User: What chemical problem does this site on the Hpt domain-containing protein from Comamonadaceae pose for a nanobody?

Target: MSTPQEQFRQFLESQRADYRHALPARLQQLQALWTAIDAGAAAPPLGELERLAHTLAGTAGTFGLREVGQAARALEALLAQAGEGGGPLTPGQRAEISRAVAALQDSPRD

Starting nanobody: QVQLQESGGGLVQPGGSLRLSCAASGTGDLGFSSGWYRQAPGKERELVASITRSGLTLYAESVEGRFTISRDNVKNTLYLQMNSLKPEDTAMYYCRDYIWDSWGQGTQVTVSS

Expert: Its helices mix aromatic, polar and charged side chains, so a binder must cover greasy surface without stranding polar groups. All structures and outcomes here are computed predictions, not measurements. Nanobody numbering is sequential.

User: Do F to K at position 32 (CDR1) and I to L at 99 (CDR3) together favour or disfavour binding?

Expert: They disfavour it, the prediction says. F32 rests against target D18 and H21, whereas lysine finds no stable partner. L99 keeps isoleucine's contacts except target D18. Either loss could matter.

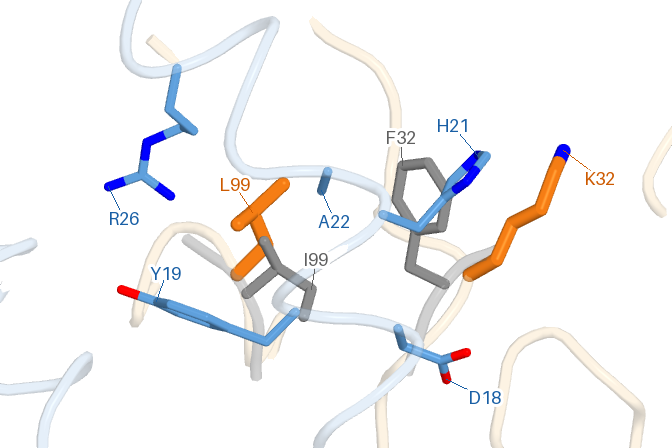
Positions 32 (F to K) and 99 (I to L) near target D18, H21 and R26, with old side chains gray, new ones orange and target residues blue. Throughout, dashed lines are the polar contacts of just the one model drawn; the description keeps to bonds found in a majority of the models.

User: Keep or drop the CDR2 mutant with R to Y at 53 and L to S at 56?

Expert: Drop it; predicted binding suffers badly, with no reliable placement. R53 touches target H21 and bonds through its backbone to D18, while L56 covers target Q10 and F11. Serine may leave F11 exposed, or tyrosine may fit poorly.

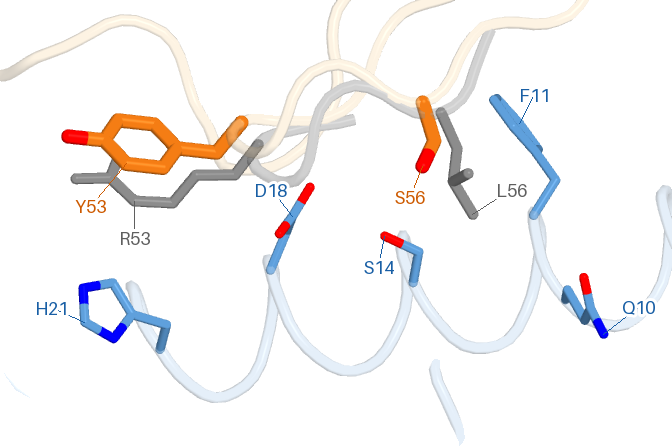
Positions 53 (R to Y) and 56 (L to S), overlaid on the baseline pose near target Q10, F11, D18 and H21.

User: Claim: T to E at 52 with L to Y at 56 beats the baseline. Agree?

Expert: Disagree; modelled binding is far worse, and the pose uncertain. T52 nestles against target F11, S14 and Q15, hydrogen-bonding to S14. A longer, charged glutamate plausibly suits that spot poorly, though tyrosine may contribute.

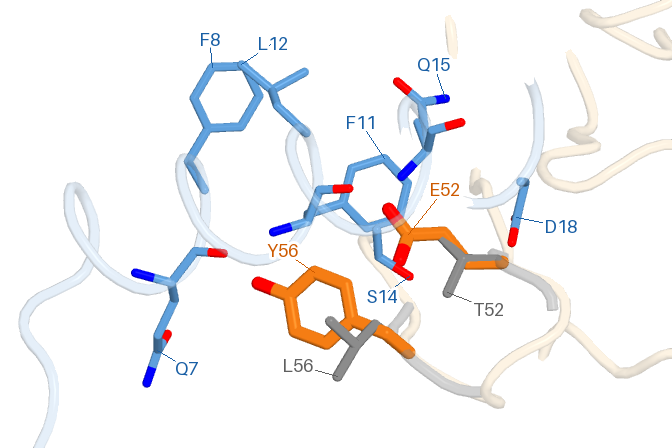
Positions 52 (T to E) and 56 (L to Y), overlaid on the baseline pose near target F11, S14 and Q15.

User: F to G at 32 with R to G at 53: gain, loss or wash?

Expert: A predicted wash. Both positions give up target H21, G32 only grazes target D18, and T52 leaves target Q15. G53 keeps the backbone hydrogen bond to D18, which needs no side chain, so these large side chains seem dispensable together.

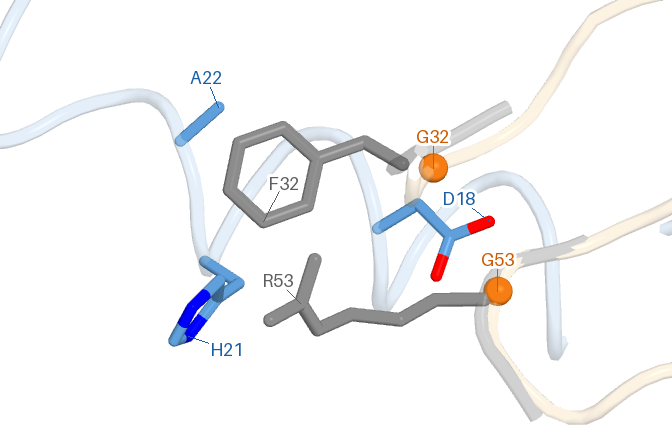
Positions 32 (F to G) and 53 (R to G) near target D18 and H21.

User: Does F to W at 32 with L to F at 58, in CDR2, retain less affinity?

Expert: Yes, less is predicted. W32 adds target A22 to the old contacts, and F58 meets target F8 and F11 as leucine does. The contacts don't explain the decline.

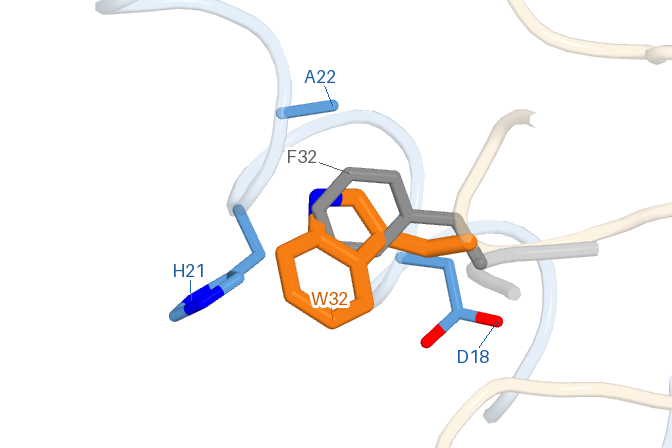
Position 32 (F to W) near target D18, H21 and A22.

User: Does F to V at 32 with L to T at 58 improve on the baseline?

Expert: No, expected binding declines sharply, without a dependable pose. Since position 32 tolerates glycine in another pairing, I suspect threonine, which is shorter and more polar than the leucine covering target F8 and F11.

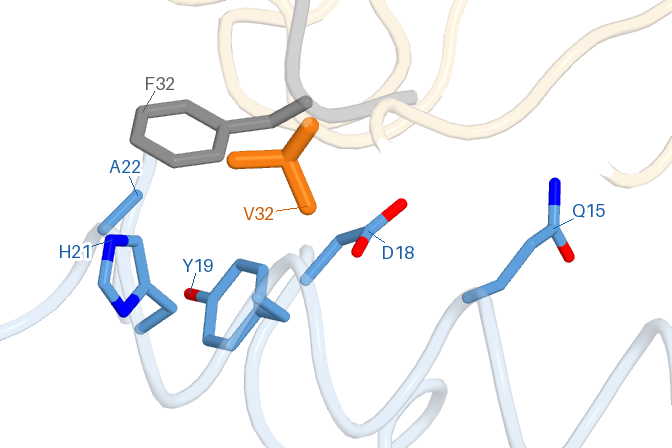
Position 32 (F to V), overlaid on the baseline pose near target D18 and H21.

User: Comment on W to F at 100 with D to A at 101, in CDR3.

Expert: The pair disfavours modelled binding. W100 reaches target R26 and L52; the smaller ring reaches only R26. Position 101 trades a faint touch on target T55's neighbour along the helix, T59, for one on T55. R53 gains a hydrogen bond to target H21, apparently too little compensation.

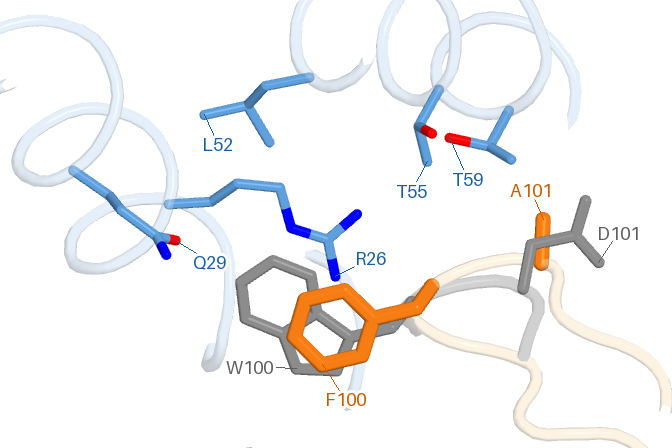
Positions 100 (W to F) and 101 (D to A) near target R26, L52, T55 and T59.

User: Would you keep I to V at 51 with S to Y at 54, in CDR2?

Expert: Drop it; computed binding is far worse, with no trustworthy arrangement. I51 merely brushes target F11, but S54 hydrogen-bonds to target S14. Tyrosine probably cannot put its hydroxyl in the same place.

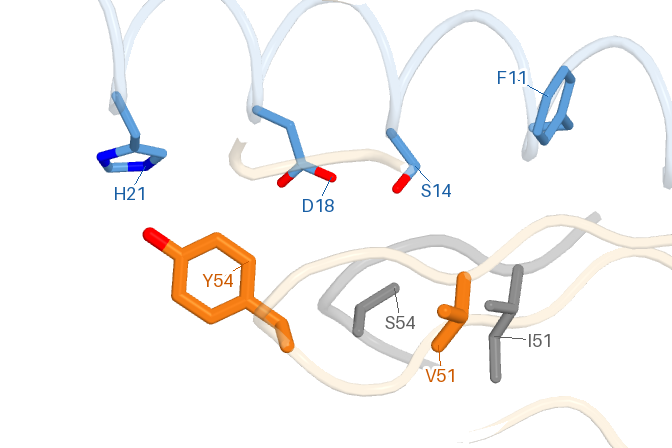
Positions 51 (I to V) and 54 (S to Y) near target F11 and S14.

User: Claim: T to P at 27, in CDR1, with L to G at 58 binds better. Agree?

Expert: Disagree; it is predicted to be much worse and has no settled pose. T27 only skims target Q29, whereas glycine removes the side chain covering target F8 and F11. That seems the likelier cause, although proline could distort CDR1.

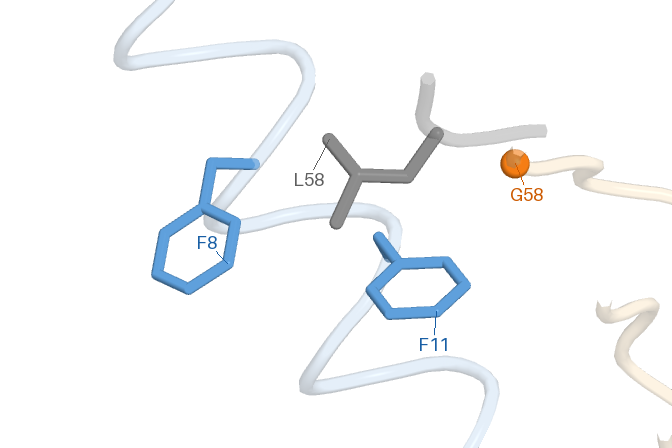
Position 58 (L to G) near target F8 and F11.

User: Quick check on F to K at 32 with R to G at 53: gain, loss or wash?

Expert: A predicted gain, making this the baseline. Both positions leave target H21, K32 lightly touches target D18, and G53 keeps its backbone bond. Only lysine distinguishes this from the double-glycine mutant, so it seems useful alongside G53, perhaps through attraction to D18. CDR3 also sits differently, with W100 against target Y19, A22, L23, R26, T55 and L56.

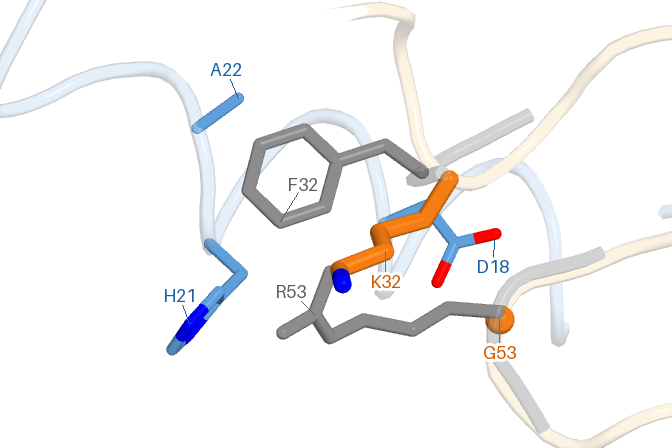
Positions 32 (F to K) and 53 (R to G) near target D18 and H21.

User: Does K to N at 32 with S to R at 33 retain less affinity?

Expert: Yes, far less by prediction, and no convincing pose emerges. S33 lies against target D18 and hydrogen-bonds to target Q15. Arginine may be too bulky there despite its complementary charge, and asparagine also removes lysine's charge.

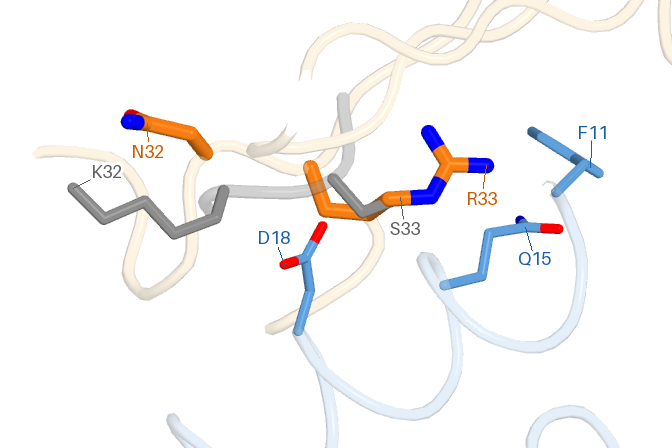
Positions 32 (K to N) and 33 (S to R) near target Q15 and D18.

User: Is binding improved by Y to V at 98 with I to L at 99, in CDR3?

Expert: Yes, modelled binding improves, and both changes join the baseline. V98 skims target Q15 and F63 as tyrosine does. L99 adds target F63 to D18 and Y19, while S33 exchanges its Q15 bond for hydrogen bonding to D18, including through the backbone. Leucine also appears in the weaker first mutant, so context probably matters.

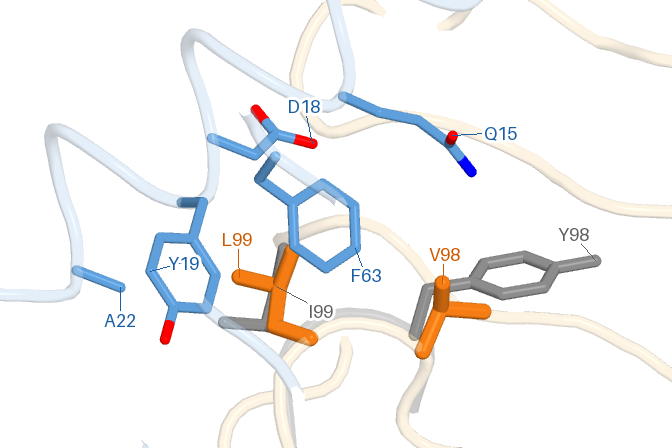
Positions 98 (Y to V) and 99 (I to L) near target Q15, D18, Y19 and F63.

User: Do T to R at 52 and V to Y at 98 favour binding?

Expert: They strongly disfavour it in the prediction, leaving the pose unresolved. Earlier baselines accommodate Y98, which points to arginine. Like glutamate, it may be too long for threonine's place against target F11 and S14.

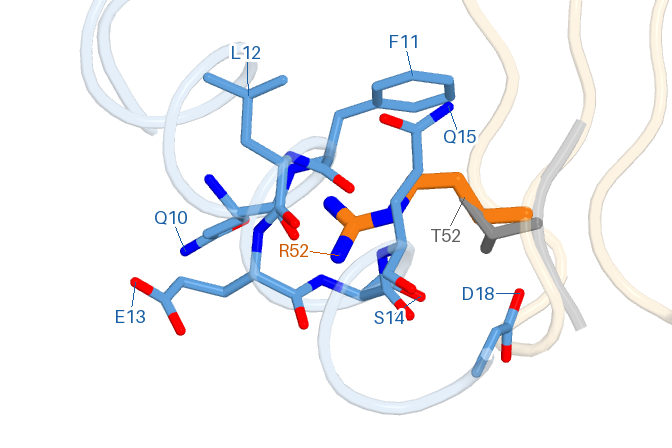
Position 52 (T to R), overlaid on the baseline pose near target F11 and S14.

User: Keep or drop L to W at 58 with L to D at 99?

Expert: Drop it; expected binding falls steeply, with no credible placement. Tryptophan may crowd target F8 and F11. Aspartate would put negative charge beside target D18 and remove greasy contact with Y19 and F63. Either could be responsible.

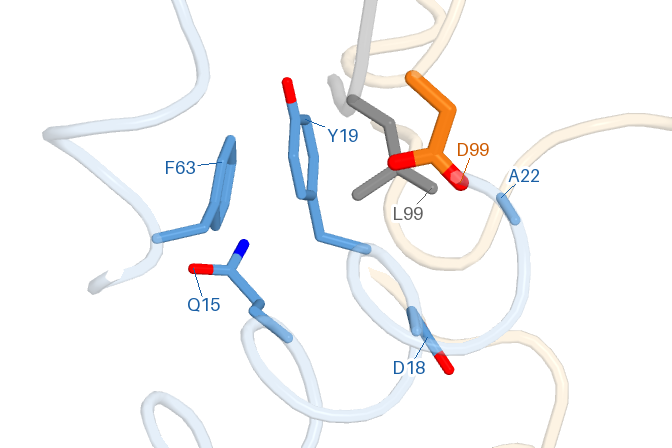
Position 99 (L to D), overlaid on the baseline pose near target D18, Y19 and F63.

User: Claim: L to Y at 56 with W to R at 100 is a better binder. Agree?

Expert: Disagree; predicted binding is worse. Y56 keeps target Q10 and F11 and adds S14. R100 gives up tryptophan's broad packing and sits near target R26, where like charges probably repel. S54's bond to S14 and S33's backbone bond to D18 also disappear.

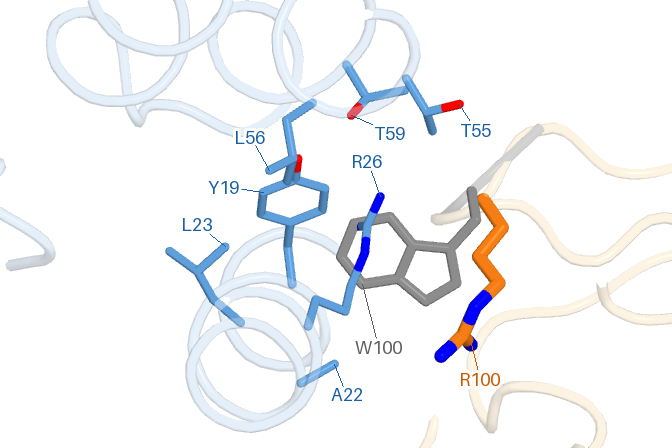
Position 100 (W to R) near target Y19, L23, R26 and L56.

User: L to A at 58 with L to I at 99: gain, loss or wash?

Expert: A computed loss. A58 still touches target F11 but no longer F8. I99 has the same partners as leucine, though S33 loses its backbone bond to target D18. Reduced aromatic coverage is a plausible cause, but neither change is isolated.

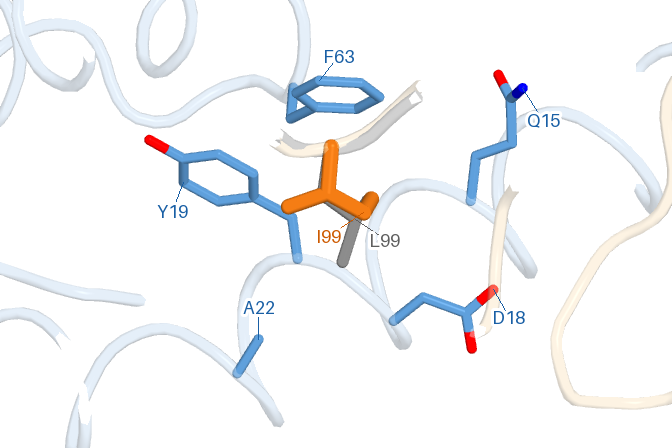
Position 99 (L to I) near target D18, Y19 and F63.

User: Which design comes out best, and what does this target want?

Expert: The best carries F to K at 32, R to G at 53, Y to V at 98 and I to L at 99. Its predicted binding is far better than the start's, with moderate confidence in the interface.

Final nanobody: QVQLQESGGGLVQPGGSLRLSCAASGTGDLGKSSGWYRQAPGKERELVASITGSGLTLYAESVEGRFTISRDNVKNTLYLQMNSLKPEDTAMYYCRDVLWDSWGQGTQVTVSS

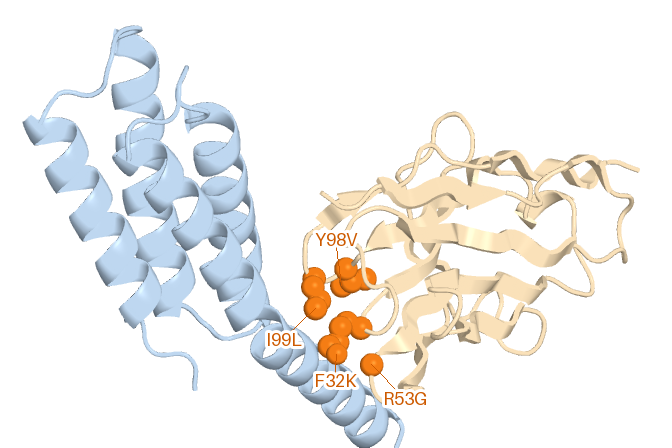
The final complex, with target pale blue, nanobody pale orange and changed side chains as orange spheres.

The predictions favour hydrophobic cover at both ends of the site. In CDR2, L56 and L58 cover target F11, with L58 also reaching F8. In CDR3, L99 meets target Y19 and F63, and W100 spreads across the surface around target L23, R26 and L56.

Between them, the predictions favour compact residues: T52 and S54 hydrogen-bond to target S14, while S33 and the G53 backbone bond to target D18, with K32 alongside.

Because every mutant pairs its changes, the warnings are inferences. Avoid long or bulky side chains at 33, 52 and 54, smaller or aromatic replacements for L58, negative charge at 99, and a smaller ring or positive charge at 100.